Designing a minibinder for SsrA-binding protein

The target is SsrA-binding protein from an unclassified member of the Ignavibacteriota.

Target sequence: MAKSDSMSGPKFKVITTNRRASYDYTLVSRYEAGIMLTGTEVKALRENKCSLQEAYVMFPKNGDDLFIMSMTIPEYSMGNRENHEPTRTRKLLLHRREIKKLQDAVKEKGMTIIPLQIYFSDHLVKLEIALAKPKKNYDKRESTKTKEVERDLKRKYKV

Starting binder: PPFDLDEPSISERLIEIAKEYGLEDEIDQFYQFLWALLYVFEDPDEEFDESFFADFSPEYAERARKALEAVREFLREQAQ

A model of the two together, with the target as the first chain:
């Protein structure tokens, strides 16, 4: 079926994932974003060449546009003259209503935006991003303390 | 979104437009561009700023801009 261009069901093919996302963050909500790519970048992505390891998503200080930073797409082997810069900043596109929700969450609730995975949906490259809160060592310690307190109460009062 | 870019009658016309404006060799880039602009914004008449073309060569950007206007005209006709 690789010879068929049937597009039956989403030809959903994960290119790469951000494996640190759920490890370092508590995920609140997820969004699907378009990404502005050059032709050589799309071709490199078809070879599954991409890293989200250092990538992060941000709004510029006074801008409404959303960008992914430090996402690496290696040069395409057949694109010697018009190849892309592997770590260039890339613009993300979402519905205007989604941009507003993301901006409000970042500004008013102190959340951050992280990339989760990049994938093909048929022949289109899309990025899944998430609103998230960082997991701090404090949050992990407080959860442990709460269980210890409850355990002590049950032991002391036989409840 | 108001239009399905994967609908054959639409996608075939978009490919023809891309060929008319010399975007045949960059068809993957052009489709990625169209999806981002037309589905994400949901309004084919919506004003785009120059940042949408910042990632393109000036030569490609000029052809893509003209092709986008032809796509907008086609989509307006489909909406009638």
């Amino acid at each position: 079926m690789a010879k068929s261009d049937s597009m039956s069901g989403p030809k959903f093919k994960v290119i790469t994932t951000n494996r640190r996302a759920s490890y370092d963050y508590t995920l609140v909500s997820r969004y699907e974003a378009g990404i502005m790519l050059t032709g050589t970048e799309v071709k490199a992505l078809r070879e599954n060449k991409c890293s989200l390891q250092e990538a992060y998503v941000m709004f510029p200080k006074n801008g409404d546009d959303l960008f992914i930073m430090s996402m690496t797409i290696p040069e395409y082997s057949m694109g010697n003259r018009e190849n892309h810069e592997p770590t260039r900043t890339r613009k993300l596109l979402l519905h205007r209503r989604e941009i507003k929700k993301l901006q409000d969450a970042v500004k008013e609730k102190g959340m951050t935006i992280i990339p989760l995975q990049i994938y093909f949906s048929d022949h289109l490259v899309k990025l899944e991003i998430a609103l998230a809160k960082p997991k701090k060592n404090y949050d992990k310690r407080e959860s442990t303390k709460t269980k210890e307190v409850e355990r002590d109460l049950k032991r002391k009062y036989k409840v | 979104p108001p239009f399905d870019l994967d609908e054959p009658s639409i996608s075939e016309r978009l490919i023809e437009i891309a060929k008319e404006y010399g975007l045949e060799d960059e068809i993957d880039q052009f489709y990625q561009f169209l999806w981002a602009l037309l589905y994400v914004f949901e309004d084919p008449d919506e004003e785009f700023d120059e940042s949408f073309f910042a990632d393109f060569s000036p030569e490609y950007a000029e052809r893509a801009r003209k092709a986008l206007e032809a796509v907008r005209e086609f989509l307006r006709e489909q909406a009638q």

All structures and binding outcomes here are computed predictions, and none comes from an assay.

Trial 1. What does D25→T/A36→Y/E42→S/S51→A do to the starting binder, our first template? Binder A36 rests against target L93, E42 bonds to target H95 and R97, and S51 hydrogen-bonds to target K91; D25 has no lasting contact. Result: Computed binding goes down, and the template stays. The variant cannot be placed reliably. Lost polar bonds or crowding by the tyrosine could be responsible.

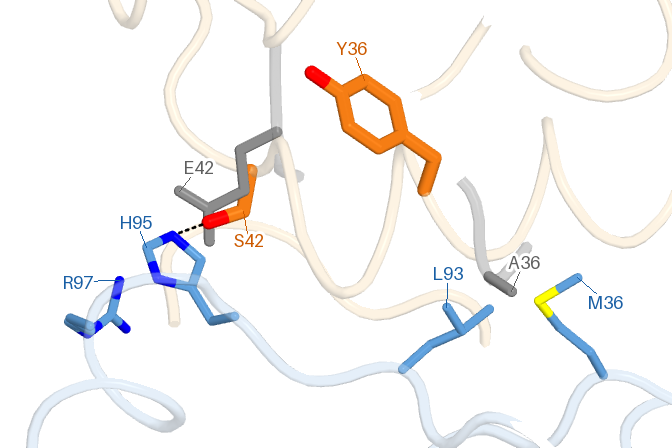
E42→S and A36→Y near target M36, L93, H95 and R97, with old side chains gray, new ones orange and target residues blue. Throughout, dashed lines are the polar contacts of just the one model drawn; a bond that most other predictions lack is treated as absent in the text.

Trial 2. How does S11→R/Q32→I/D55→I fare? Binder S11 has no steady partner, Q32 hydrogen-bonds to the backbone of target I35 and V125, and D55 forms a salt bridge with target R88. Result: Predicted affinity increases, and this becomes the template. Both isoleucines lie against target M36 and L37, while R11 hydrogen-bonds to target H123. Covering that nonpolar patch may outweigh the lost polar bonds, though no edit is tested alone.

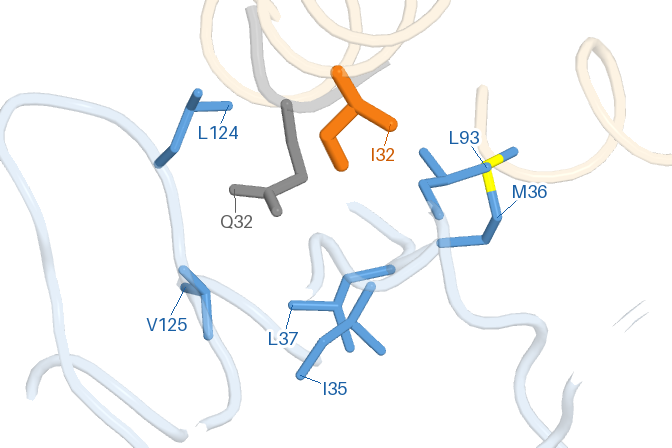
Q32→I beside target I35, M36, L37, L93, L124 and V125.

Trial 3. What follows from D28→E/Y31→F/F41→Y/S51→E? Binder D28 touches target V42 and pairs with R46, and Y31 lies against target H123 and L124. Binder F41 and S51 only graze target R96 and M36, respectively. Result: The predicted effect is positive, and all four edits carry forward. E28 keeps its partners and also reaches target H123, while E51 meets target M36 and forms a salt bridge with K91. F31 and Y41 touch what their predecessors did. The reach of the two glutamates plausibly helps.

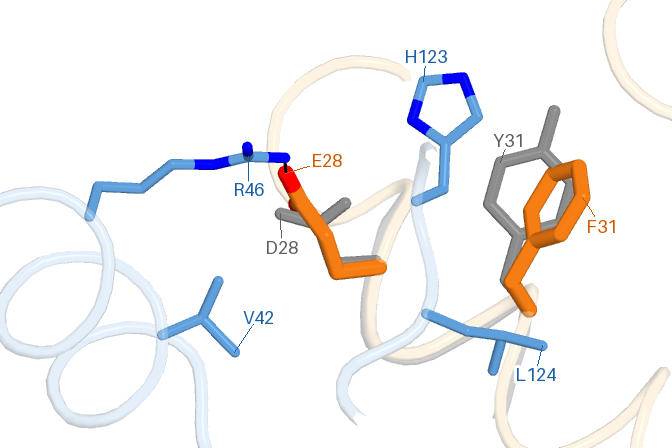
D28→E and Y31→F with target V42, R46, H123 and L124.

Trial 4. What happens with E28→P/E51→V/I55→R? The binder's E28 and E51 pair with target R46 and K91, and its I55 covers target M36 and L37. Result: Computed binding goes down sharply, so the template is unchanged. No dependable pose emerges. The edits remove the acidic partners of both basic residues, put proline into a helix and bring charge to a nonpolar patch, any of which could hurt.

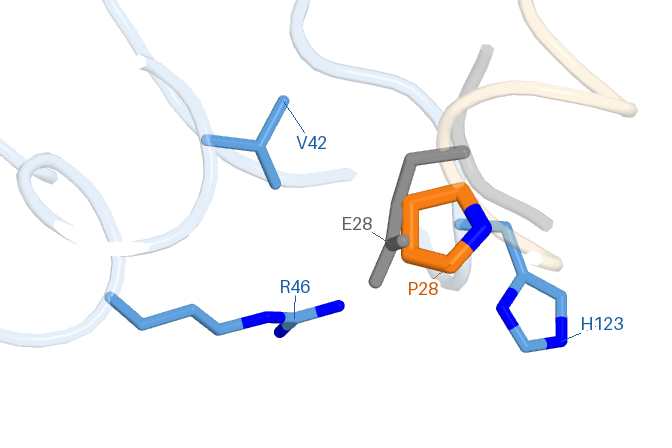
E28→P, laid onto the template's pose, with target V42, R46 and H123.

Trial 5. What is the effect of I32→V/E42→A? Binder I32 sits against target M36 and L37, while E42 hydrogen-bonds to target H95 and forms a salt bridge with R97. Result: The pair is predicted to be strongly deleterious and is dropped. The binder's placement becomes uncertain. Valine offers less nonpolar surface and alanine cannot make glutamate's bonds, so either loss may matter.

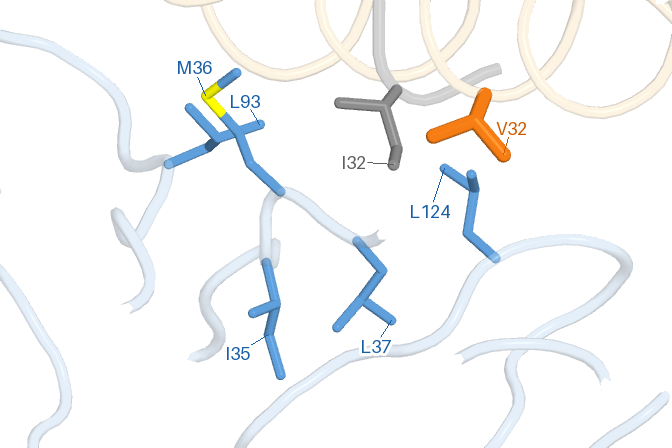
I32→V near target I35, M36, L37, L93 and L124.

Trial 6. Where does I27→L/Y41→T/I55→R lead? Binder I27 contacts target H123, Y41 brushes target R96, and I55 lies over target M36 and L37. Result: Predicted affinity decreases greatly, and the template stands. There is no trustworthy model of the complex. Arginine at 55 recurs from trial 4 and may suit the nonpolar patch poorly, especially with target R88 nearby, but it has companions both times.

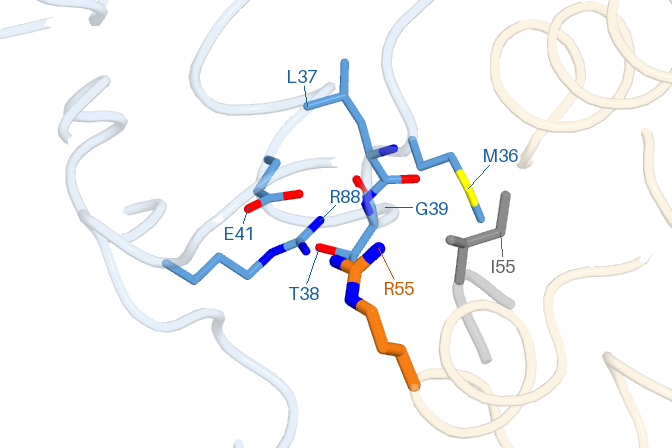
I55→R, laid onto the template's pose, with target M36, L37, T38, G39, E41 and R88.

Trial 7. How does the binder respond to W35→T/F52→I? Its W35 spans target G34, L93, L124 and K126 and hydrogen-bonds to the L93 backbone. Its F52 rests on target M36 and L93. Result: The edits are predicted to impair binding severely and are discarded. No clear binding position is found. These smaller, branched side chains probably cannot cover the surface that the aromatic rings did.

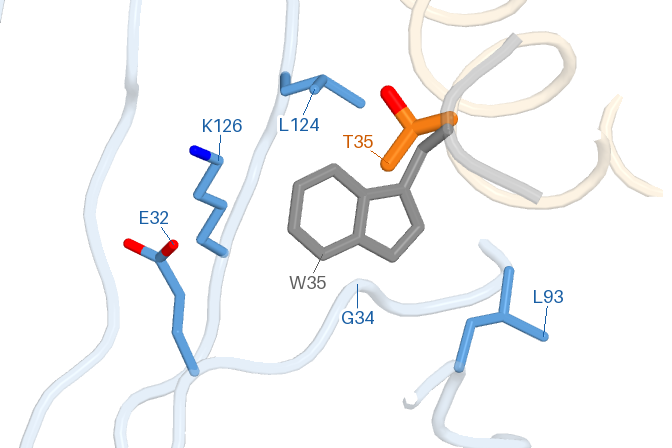
W35→T, laid onto the template's pose, with target E32, G34, L93, L124 and K126.

Trial 8. What about R11→N/W35→K/P58→S? Binder R11 just reaches target D122, W35 lies among target G34, L93, L124 and K126, and P58 has no regular contact. Result: The predicted effect is strongly negative, leaving the template in place. The pose is again unreliable. Lysine lacks tryptophan's broad ring and would bring positive charge near target K126. Together with trial 7, this suggests that the ring matters.

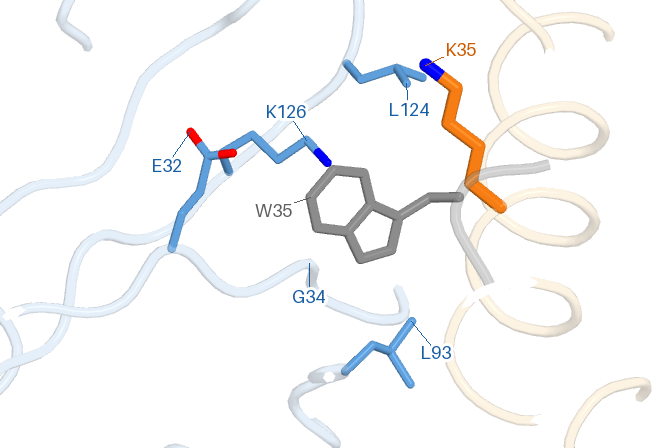
W35→K among target E32, G34, L93, L124 and K126.

Trial 9. What does E28→D/I55→D do, restoring two starting residues? Binder E28 touches target V42, R46 and H123, and I55 touches target M36 and L37. Result: Computed binding goes down steeply, and neither edit is kept. The complex cannot be modelled with confidence. D28 was present in the template made in trial 2, so suspicion falls more on the loss of nonpolar cover at 55, though the shorter acid at 28 may contribute.

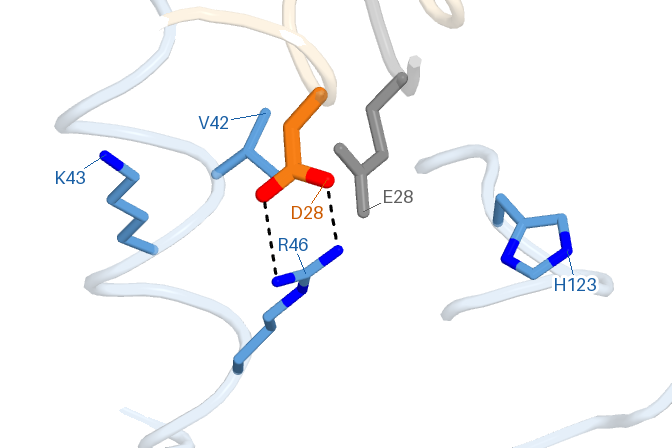
E28→D with target V42, K43, R46 and H123.

Trial 10. How does L5→V/F31→H/Y39→W/P58→D turn out? Binder F31 leans on target H123 and L124, and Y39 skims target H95; L5 and P58 have no stable partners. Result: The set is predicted to be highly deleterious, so the template remains. No convincing pose is obtained. A more polar ring at 31 may suit target L124 less well, or the larger ring at 39 may not fit.

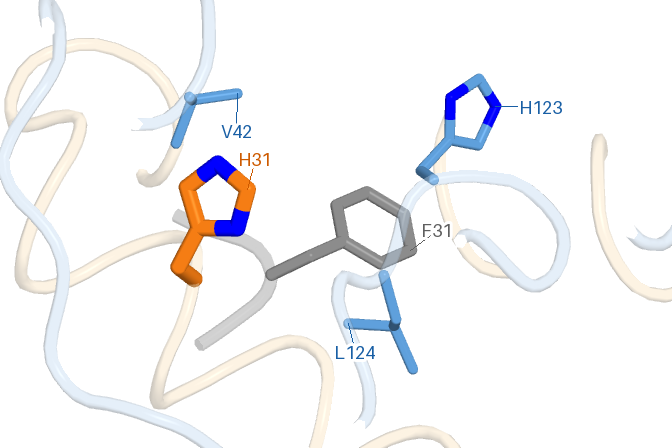
F31→H beside target V42, H123 and L124.

Trial 11. What comes of D6→A/R11→Q/I32→Q/V40→T? Binder D6 lies near the like-charged target D122, which R11 touches lightly. Binder I32 covers target M36 and L37, and V40 contacts target L93 and L94. Result: Predicted affinity decreases markedly, and the variant is set aside. Q11 hydrogen-bonds to target D122, and Q32 regains its bonds to the backbone of target I35 and V125. However, Q32 leaves the M36 and L37 patch, T40 only grazes target L93 and R96, and binder W35 loses its backbone bond to target L93. The new hydrogen bonds apparently do not make up for these losses.

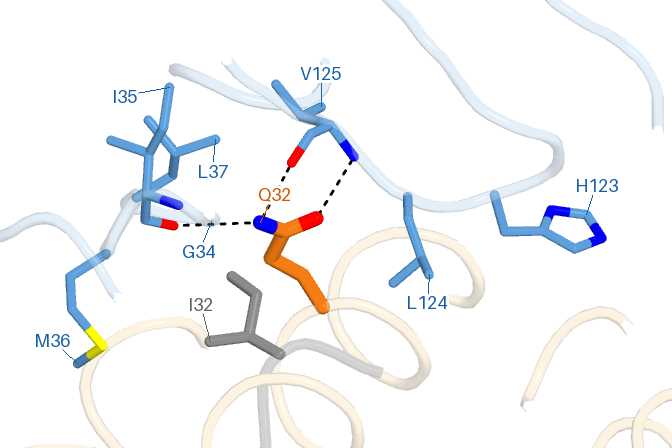
I32→Q with target G34, I35, M36, L37, H123, L124 and V125.

Trial 12. What is the effect of I15→V/F48→L? Binder I15 makes only glancing contact with target H123, and F48 has no consistent target contact. Result: Computed binding goes up substantially, giving a new template. Neither position changes its contacts, but binder Y39 now lies against target H95 and E98 and hydrogen-bonds to E98. The edited residues' own contacts do not explain the gain; a subtle resettling of the binder's helices is one possibility.

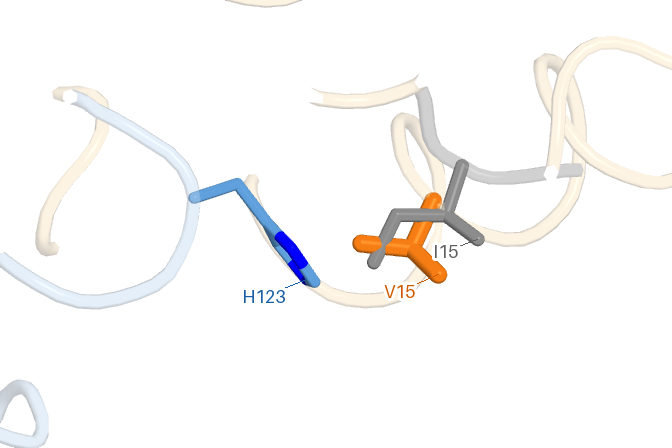
I15→V near target H123.

Trial 13. What happens with Y39→W/V40→I? Binder Y39 contacts target H95 and E98, and V40 sits against target L93 and L94. Result: The predicted effect is negative and large, so the template holds. I40 keeps the same partners, but the pose shifts. W39 moves onto target E32, A33, G34, L93, L124 and K126, largely the site that binder W35 occupied. Binder R11 loses a salt bridge to target D122, and I27 leaves target H123. The new tryptophan may compete for that site and pull the binder out of register.

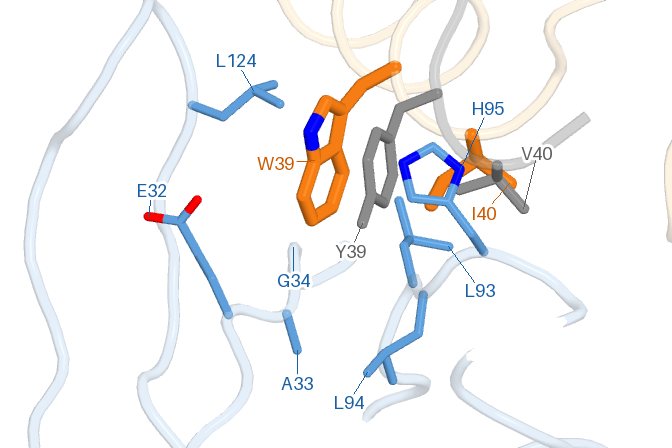
Y39→W and V40→I with target E32, A33, G34, L93, L94, H95 and L124.

Trial 14. How does E12→K/F52→Y/E62→A fare? Binder F52 rests on target M36 and L93, while neither glutamate has a steady target contact. Result: The edits are predicted to impair binding and are not retained. Y52 keeps target M36 and hydrogen-bonds to K91 but leaves L93. Binder W35 loses target L124, and Y39 loses its bond to target E98. Those losses may count, as may making the binder less negative against a basic target.

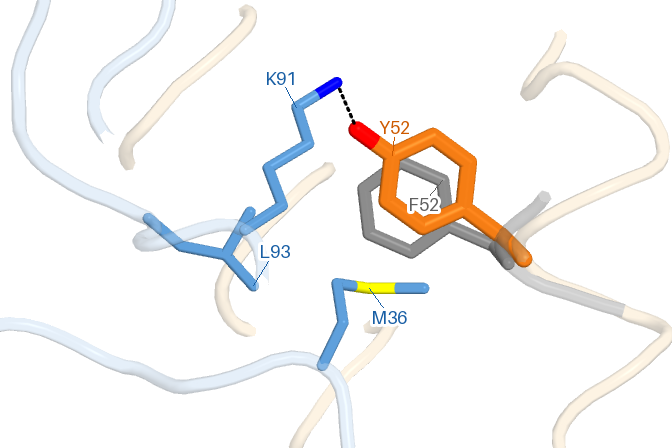
F52→Y beside target M36, K91 and L93.

Trial 15. Where does V15→I/F52→L/I55→D lead? Binder V15 brushes target H123, F52 contacts target M36 and L93, and I55 contacts target M36 and L37. Result: Predicted affinity decreases sharply, and the template is unchanged. The binder has no well-defined placement. Two of the edits thin the nonpolar cover around target M36, a likely cost, and the third undoes part of trial 12.

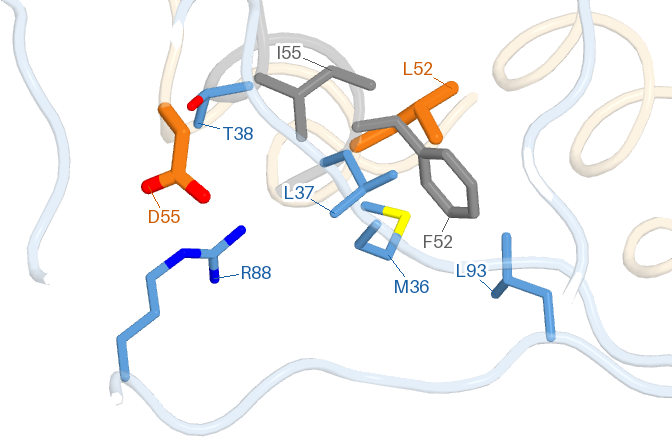
I55→D and F52→L, laid onto the template's pose, with target M36, L37, T38, R88 and L93.

Trial 16. What follows from L38→I/F52→Y? Binder L38 has no lasting target contact, and F52 lies against target M36 and L93. Result: The pair is predicted to be about neutral, and the template stays. Y52 keeps both partners and adds a hydrogen bond to target K91. Binder L5 reaches target L124 and D6 pairs with target K126, but D6 also nears the acidic target E32, and Y39 loses target E98. Gains and losses may roughly cancel.

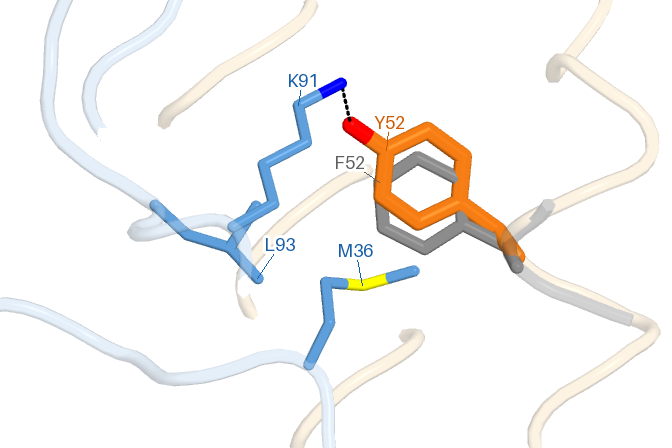
F52→Y with target M36, K91 and L93.

Trial 17. What does Y39→W/E42→D/E51→Q do? Binder Y39 touches target H95 and E98, E42 hydrogen-bonds to target H95, and E51 contacts target M36 and pairs with K91. Result: Computed binding goes down a long way, and the edits are dropped. No pose is credible. Tryptophan at 39 again accompanies a large fall, although shortening the acid at 42 and removing the charge at 51 could also contribute.

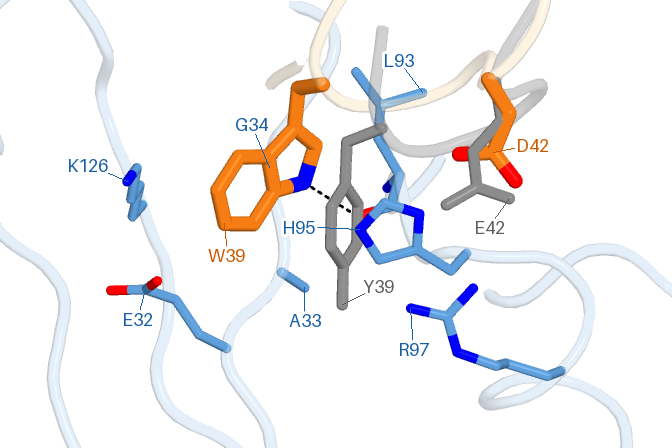
Y39→W and E42→D with target E32, A33, G34, L93, H95, R97 and K126.

Trial 18. How does F33→L/F52→Y/A61→S turn out? Binder F52 sits on target M36 and L93, while F33 and A61 have no steady target partners. Result: The set is predicted to be beneficial and becomes the template. Y52 keeps its nonpolar contacts and hydrogen-bonds to target K91; L33 and S61 gain no stable contacts. The interface changes much as in trial 16, so contacts do not explain the different outcome. Y52 has now accompanied a fall, no change and a rise, which suggests that its companion edits matter.

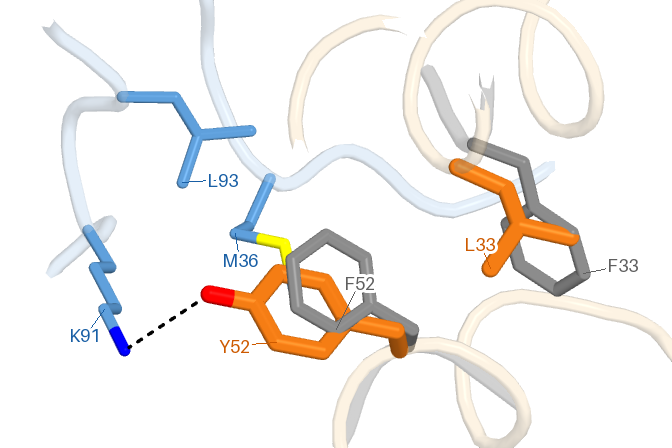
F52→Y and F33→L, with target M36, K91 and L93.

The best design overall comes from trial 18 and carries the edits of trials 2, 3, 12 and 18. Its predicted binding is far better than that of the starting binder, and its interface is modelled with confidence.

Final binder: PPFDLDEPSIRERLVEIAKEYGLEDEIEQFFILLWALLYVYEDPDEELDEEYFAIFSPEYSERARKALEAVREFLREQAQ

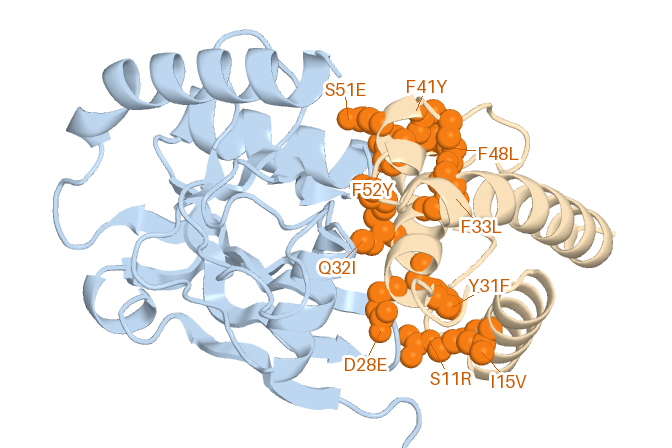
The whole final complex, with the target pale blue, the binder pale orange and side chains that differ from the start as orange spheres.

What does this target want from a binder? Because edits came in groups, the evidence for any single position is indirect. The predictions favor a nonpolar center carried mainly by the binder's second helix. There, tryptophan at 35 spans target E32 to G34, L93, L124 and K126, and isoleucine at 27 and phenylalanine at 31 meet the target's H123 and L124 region. Isoleucines at binder 32 and 55 cover target M36 and L37, while valine at 40 and phenylalanine or tyrosine at 52 meet target L93.

Around this center, the predictions favor complementary charges: binder glutamates at 28 and 51 for target R46 and K91, and arginine at 11 for target D122. Binder Y39 suits the area by target H95. E42 is worth keeping, since every variant replacing it has lower computed binding, although it makes no steady contact in the final model. Smaller nonpolar residues at binder 15 and 48 are favored as a pair, for reasons that remain unclear.

The predictions argue against charge at binder 55, a smaller or polar residue at 32, loss of the aromatic ring at 35 or 52, and tryptophan at 39. They also disfavor giving up nonpolar contact in the center in exchange for extra hydrogen bonds.